The target is an SRPBCC family protein from Rhodococcus.

Target sequence: MLTVHAEVRTPLDQKLVWGRIGDFFAIHRWHPDAEHTARDDSRNSVRCVALQGGGEAIEELINQTEQSYSYKMVGGSIPVCNYQATVAVARDGESGETVVSWDAEFDADGIPAEQARQLITGFYEGGLAAAVR

Starting nanobody (VHH) sequence: QVQLQESGGGLVQAGGSLRVSCAASGRPSYSFTMAWFRQAPGKEREFLAAMSYFGNTKYGDSVRGRFTISRDYAKNSVDLQLDGLRPEDTAVYYCAAARRGSLSETLSGYGYWGQGTQVTVSS

Predicted structure:
């Protein structure tokens, strides 16, 4: 079981950032590697994300709050399995900054473990950098 | 800005092999489609291969079966393995990158370019 933690800090307001990223079905509006997102008509909690350059991620929402959502991968072409992840925002009480985090656990599927970890890390870091611009 | 740096060019005898590498850096770091082109003296830049961040590939017709593109996520680099080299493969080999793009075979599909690395194939 591999784990990834990525985070970014910003002076932007927490509710502003969550307004940008908190819609599970709209990741394409903020993440540069997501070309399009479709809600699965037969599975109301599932998104189908078309990835830039081809491929897809099919993901099921597990839980959502006003500050976070958690999801699992149920299909697609990303070389990982047993994947669960959480996107969250919080305020650092000491600095007053917003902390945006993305955490995952998963197994590699068809590639070396370190390559899978770095693939997911790069996807998260690229997205988080875009989210706070 | 994304910065691309090619390496691994050089002189090799016909029939030989060479690996060229392209390291991508920049801030903030984004996932990119990365591609290799080449330009022989007096010719237009030619598409060789491209790879999306997630591993989908496309190859130019002239190099299909001889060249192999691969990606190292830990190094944030994309390599092109050049096998079965011929004198007509002599060229400057360029790395290119596109943010938010499909696998394009055209120059206009890529917004970021390296300075190139010379590959020379002797007979």
């Amino acid at each position: 079981m591999l784990t990834v933690h990525a985070e970014v800090r910003t002076p932007l307001d927490q509710k502003l950032v969550w307004g940008r990223i908190g819609d599970f079905f709209a990741i394409h509006r903020w993440h540069p590697d997501a070309e399009h997102t479709a809600r699965d008509d037969s599975r109301n909690s599932v998104r189908c994300v078309a990835l830039q350059g081809g491929g897809e991620a099919i993901e099921e929402l597990i839980n959502q709050t006003e500050q976070s959502y958690s999801y699992k991968m149920v299909g697609g072409s990303i070389p990982v399995c047993n994947y669960q992840a959480t996107v969250a925002v919080a305020r650092d009480g000491e600095s007053g900054e917003t902390v945006v985090s993305w955490d995952a656990e998963f197994d590699a599927d068809g590639i070396p473990a370190e390559q899978a970890r770095q693939l997911i890390t790069g996807f998260y870091e690229g997205g988080l950098a875009a989210a706070v611009r | 800005q994304v910065q691309l740096q090619e390496s691994g060019g050089g002189l090799v005898q016909a029939g030989g092999s060479l690996r060229v590498s392209c390291a991508a850096s920049g801030r903030p770091s984004y996932s990119f489609t990365m591609a290799w082109f080449r330009q022989a003296p007096g010719k237009e830049r030619e598409f060789l291969a491209a790879m999306s961040y997630f591993g989908n590939t496309k190859y130019g017709d002239s190099v299909r079966g001889r060249f192999t593109i691969s990606r190292d996520y830990a190094k944030n680099s994309v390599d092109l393995q050049l096998d079965g080299l011929r004198p007509e493969d002599t060229a400057v080999y360029y790395c290119a990158a596109a943010r938010r793009g499909s696998l394009s075979e055209t120059l206009s599909g890529y917004g970021y370019w390296g300075q190139g690395t010379q590959v020379t194939v002797s007979s």

All structures and binding effects described here were computed, and none were measured.

The first candidate carried F54N in CDR2 (residues are numbered sequentially along each chain). The binder's Phe54 had nestled among target residues Asp33, Leu51, Ile78, Leu119 and Phe123. Predicted affinity decreased, and the complex could not be modelled reliably. A small, polar amide was probably a poor match for this mostly hydrophobic pocket.

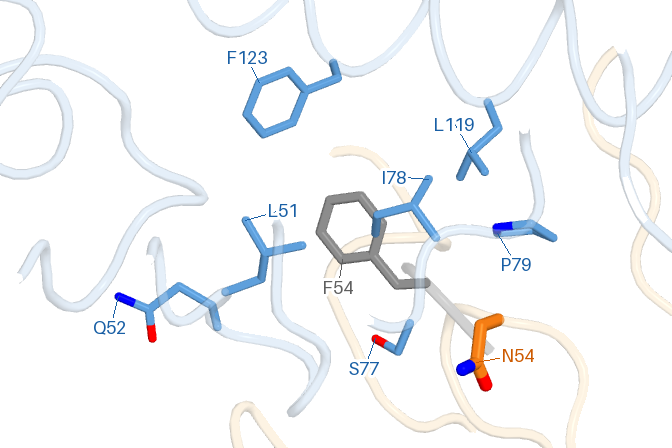
F54N near target Leu51, Ile78, Leu119 and Phe123, with the old side chain in gray, the new one in orange and target residues in blue. Each close-up shows one of several predicted models, with close polar atoms joined by dashes; the text follows the consensus of the predictions, so the two can differ.

Next came S29Y in CDR1, where the serine only grazed the target's Glu125 and Gly126. This change was predicted to impair binding. No dependable model emerged, though a bulky ring may have been hard to fit beside the target helix.

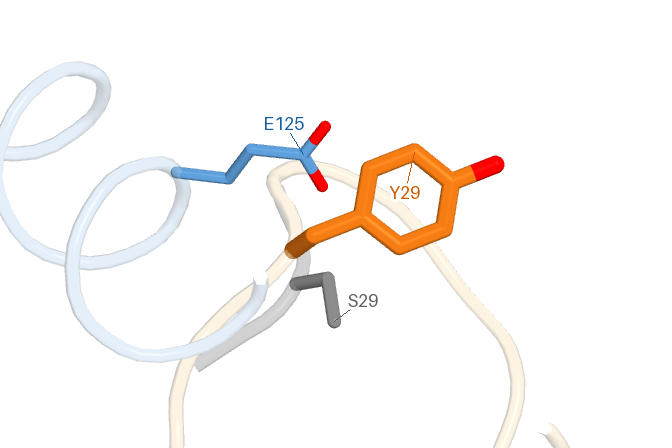
S29Y beside target Glu125.

N56V replaced a CDR2 asparagine that lay against target Gly54 and hydrogen-bonded to the backbone of target Gly53 and Gly54. The candidate was expected to be a stronger binder and became the parent sequence. Valine kept the Gly54 contact without the hydrogen bonds. Glycines leave the backbone exposed, and a compact nonpolar group may have covered it at a lower cost in shed water than an amide.

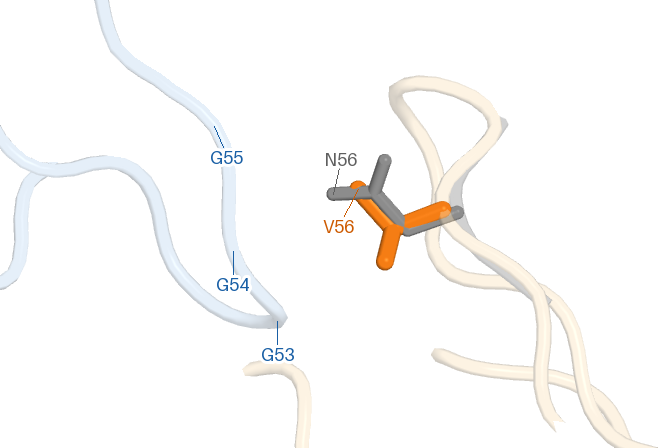
N56V with target Gly53, Gly54 and Gly55.

F54L put leucine in place of the ring that sat against the target's Leu51, Ile78 and their neighbors. Predicted affinity decreased sharply, and the binder's placement became uncertain. Hydrophobicity alone seemed insufficient, so the pocket probably needed the size and flat shape of phenylalanine.

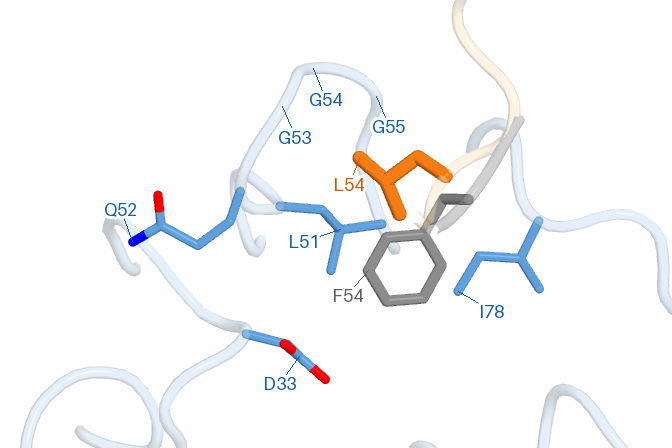
F54L laid onto the earlier design's pose, near target Asp33, Leu51 and Ile78.

In CDR3, L103P altered a leucine that just brushed target Gly53. Predicted binding was about the same, and the parent sequence was kept. Proline brushed the same glycine. The binder's Tyr30 gained a contact with target Pro32, while its Gly101 lost a backbone hydrogen bond to target Gly53, and these shifts may have offset each other.

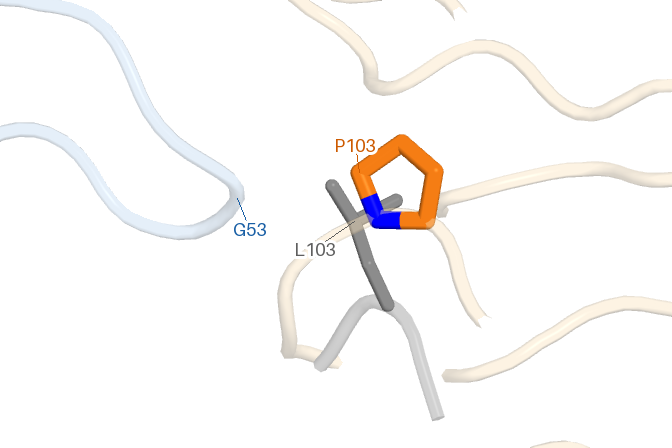
L103P next to target Gly53.

F54Y/R99M/G101F changed the pocket phenylalanine, a CDR3 arginine with no lasting target contact, and the glycine whose backbone bonded to target Gly53. The combination was expected to reduce affinity greatly, and it gave no trustworthy complex. A buried hydroxyl at 54 or crowding at 101 could have been responsible, but the effects could not be separated.

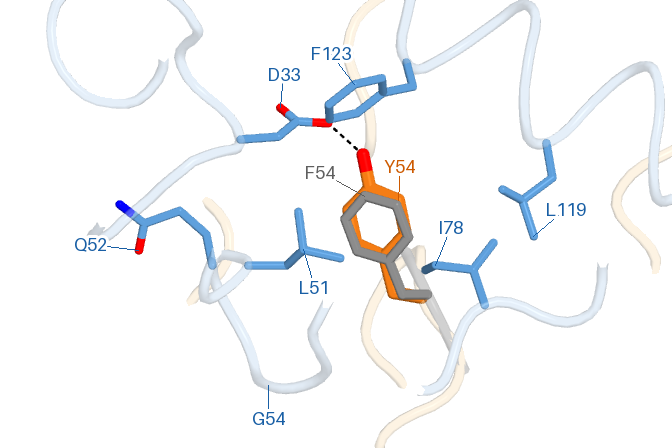
F54Y among target Asp33, Leu51, Ile78, Leu119 and Phe123.

G55L/S102P/L107E altered one CDR2 and two CDR3 residues, none in steady contact with the target. Predicted affinity increased substantially, and all three changes entered the parent sequence. The binder's Leu55 now reached target Ile111, and its Tyr53 gained a hydrogen bond to the backbone of target Phe123. Pro102 and Glu107 stayed clear of the target. The added hydrophobic contact was a plausible contributor, though this candidate alone could not assign the credit.

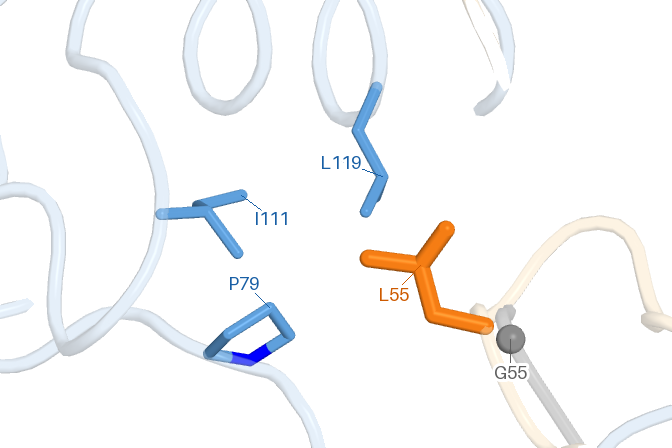
G55L with target Pro79, Ile111 and Leu119.

S52G/Y53H/L55A shrank three CDR2 side chains. Ser52 had rested on target Gly53, and Leu55 on target Ile111. Tyr53 had lain against target Leu119 and Gly122, hydrogen-bonding to the backbone of Leu119 and Phe123. The candidate was predicted to bind far worse. Its position on the target was unresolved, perhaps because so much contact surface had been removed at once.

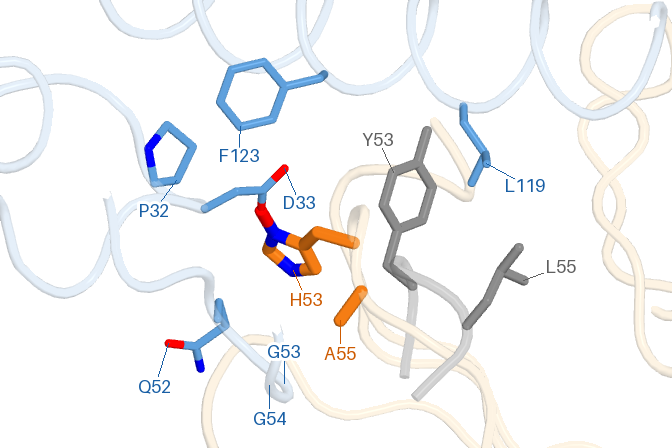
Y53H and L55A, with target residues including Asp33, Gly53, Leu119 and Phe123.

S52Q lengthened the binder's serine that rested on target Gly53. This was predicted to impair binding severely, with no reliable binding mode. The target loop probably passed too close to leave room for glutamine.

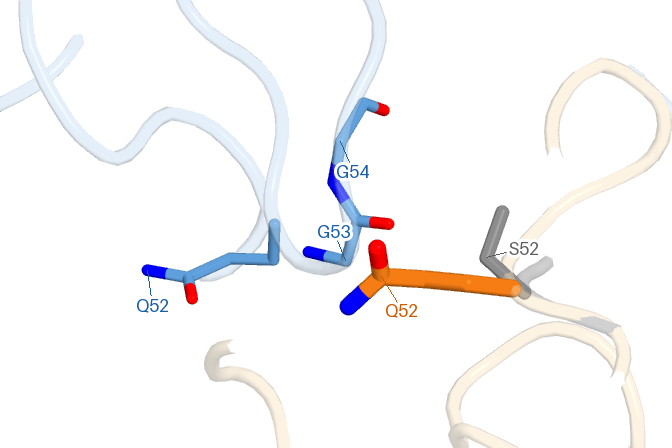
S52Q laid onto the earlier design's pose, beside target Gln52, Gly53 and Gly54.

G101M added a side chain where CDR3 made its backbone-to-backbone hydrogen bond with target Gly53. A weaker binder was expected. Methionine made only glancing contact with target Gln52 and Gly53, the hydrogen bond was gone, and the binder's Leu55 lost touch with target Ile111. Glycine's small size may have been what let the two loops approach closely.

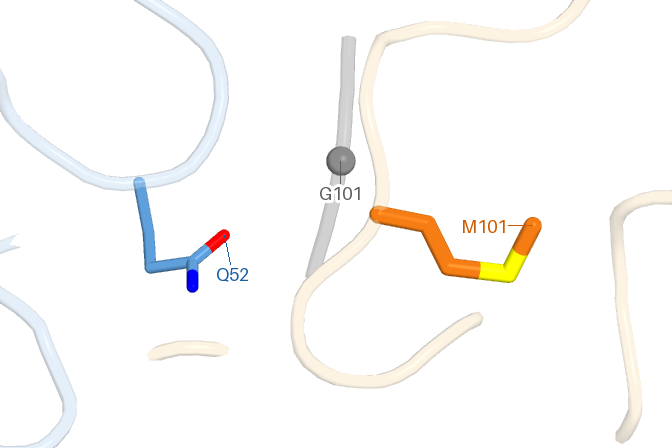
G101M near target Gln52.

L55G removed the leucine touching target Ile111, restoring the starting residue while keeping Pro102 and Glu107. Predicted affinity decreased steeply. Glycine made no lasting contact, the binder's Tyr53 lost its contact with target Gly122 and its bond to target Phe123, and its Arg100 came away from target Gln52. This single reversal showed that Leu55 mattered in the predictions, possibly by steadying neighboring contacts as well as making its own.

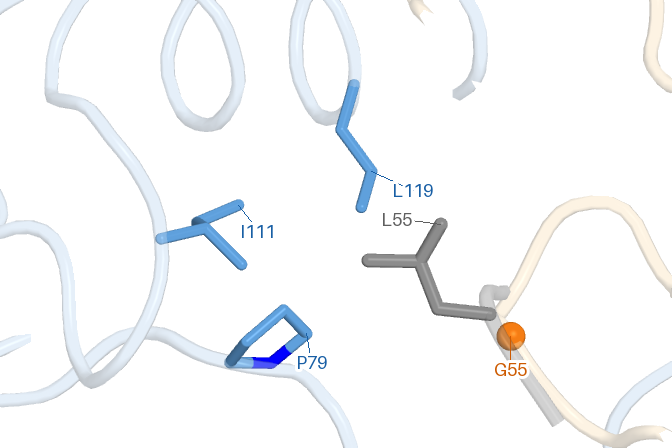
L55G with target Pro79, Ile111 and Leu119.

Y30F/F54I/R100D touched all three CDRs. Tyr30 had leaned on target Pro32, Phe54 had filled its pocket, and Arg100 had met target Pro32 and Gln52. The set was expected to reduce affinity markedly, and the modelled complex was unreliable. Isoleucine may have shared leucine's shortcomings at 54, and the new aspartate may have been unwelcome near target Asp33, but neither was tested alone.

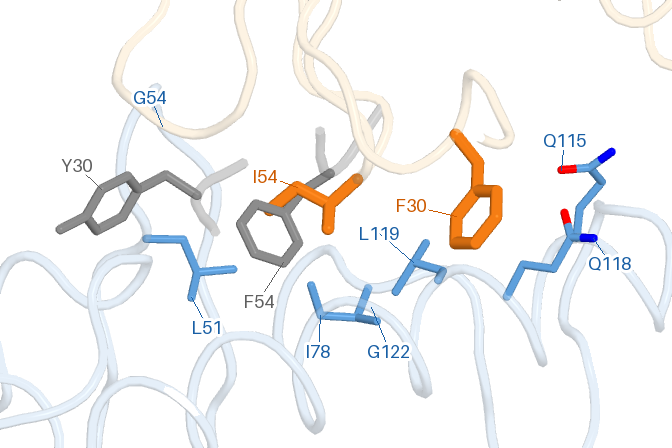
F54I and Y30F, with target residues including Leu51, Ile78, Leu119 and Gly122.

In CDR1, S31N replaced a serine that hydrogen-bonded to target Asp33. The change was predicted to improve binding and was carried into the parent sequence. Asparagine kept that bond, pressed more closely against Asp33 and added a hydrogen bond to the backbone of target Gly122, although the binder's Arg100 lost contact with target Pro32. The longer amide apparently bridged the target's loop and helix in a way serine could not.

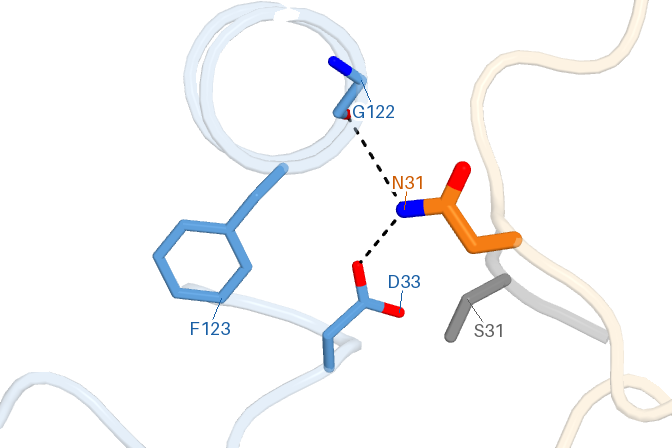
S31N with target Asp33, Gly122 and Phe123.

P28T changed a CDR1 proline that had no steady contact with the target. Predicted affinity was essentially unchanged, so the parent sequence stood. Threonine made no contact either, consistent with a position outside the interface.

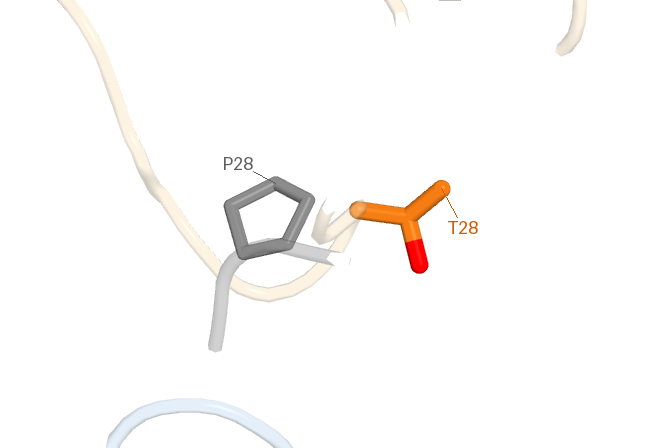
P28T, with the old binder laid onto the new pose and no target residue close enough to draw.

N31S/K58N/L103P altered the asparagine bridging target Asp33 and Gly122, a CDR2 lysine away from the target, and the leucine now resting on target Gly53. This candidate was predicted to bind worse. Ser31 held only the Asp33 bond, Asn58 made no contact, and Pro103 stayed against Gly53, while the binder's Gly101 again lost its backbone bond. New contacts from binder Leu55, Asp72 and Arg100 to target Pro79, Gln115 and Pro32, respectively, evidently did not compensate. Losing the asparagine was the likeliest cause, given the earlier single changes at 31 and 103.

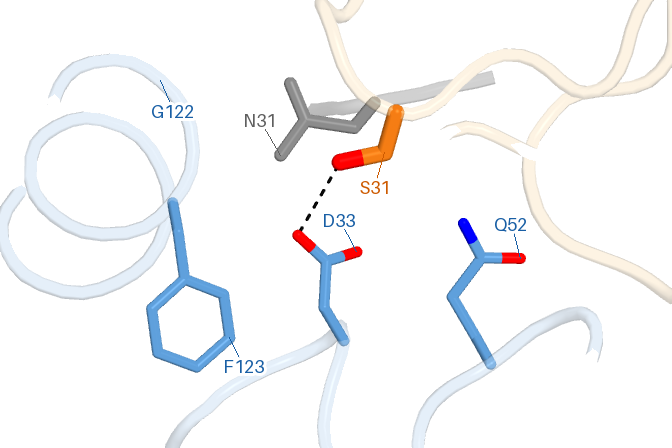
N31S with target Asp33, Gln52, Gly122 and Phe123.

S29L/Y53N/L103I replaced a serine skimming target Gly126 and Ala129, the tyrosine lying along target Leu119 and Gly122 with bonds to the Gln118 and Leu119 backbone, and the leucine on target Gly53. A much weaker binder was expected, and no convincing complex was found. Asparagine probably lacked tyrosine's reach and surface, although added bulk at 29 or branching at 103 could also have contributed.

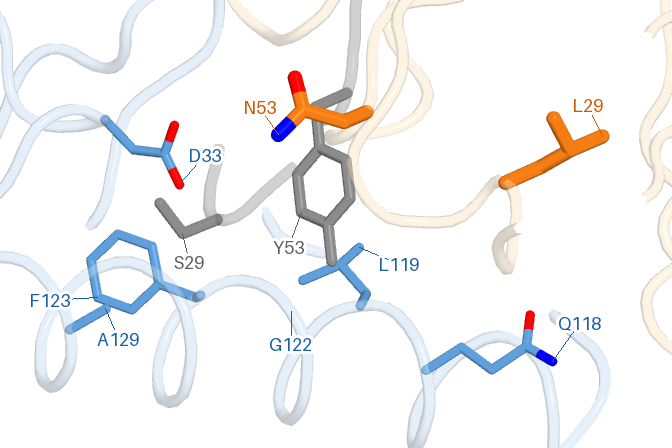
Y53N and S29L, with target residues including Gln118, Leu119, Gly122 and Ala129.

The best design overall carried S31N/G55L/N56V/S102P/L107E. It was predicted to bind far better than the starting nanobody, and its interface was modelled with confidence.

Final sequence: QVQLQESGGGLVQAGGSLRVSCAASGRPSYNFTMAWFRQAPGKEREFLAAMSYFLVTKYGDSVRGRFTISRDYAKNSVDLQLDGLRPEDTAVYYCAAARRGPLSETESGYGYWGQGTQVTVSS

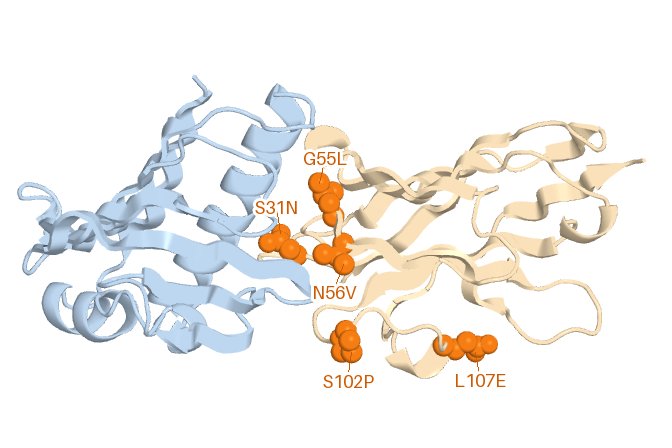
The final complex, with the target in pale blue, the binder in pale orange and side chains that differ from the start as orange spheres.

For this target, the predictions favored an interface built around CDR2. They called for phenylalanine at binder position 54, in the pocket lined by target Leu51, Ile78, Leu119 and Phe123, and a hydrophobic leucine at 55 reaching target Ile111. Tyrosine at 53 lay along the target helix and bonded to its backbone, though it was only ever replaced alongside other changes. The binder's framework Tyr73 rested on the same helix and was never varied.

Near the target's Gly53 and Gly54, compact binder residues were preferred: serine at 52, valine at 56 and glycine at 101. In CDR1, asparagine at 31 supplied an amide able to link target Asp33 with the Gly122 backbone. Positions 28 and 103 each tolerated a substitution, and the separate value of Pro102 and Glu107 remained unknown. The predictions argued against replacing Phe54, stripping the side chain from 55, or adding bulk at 29, 52 or 101.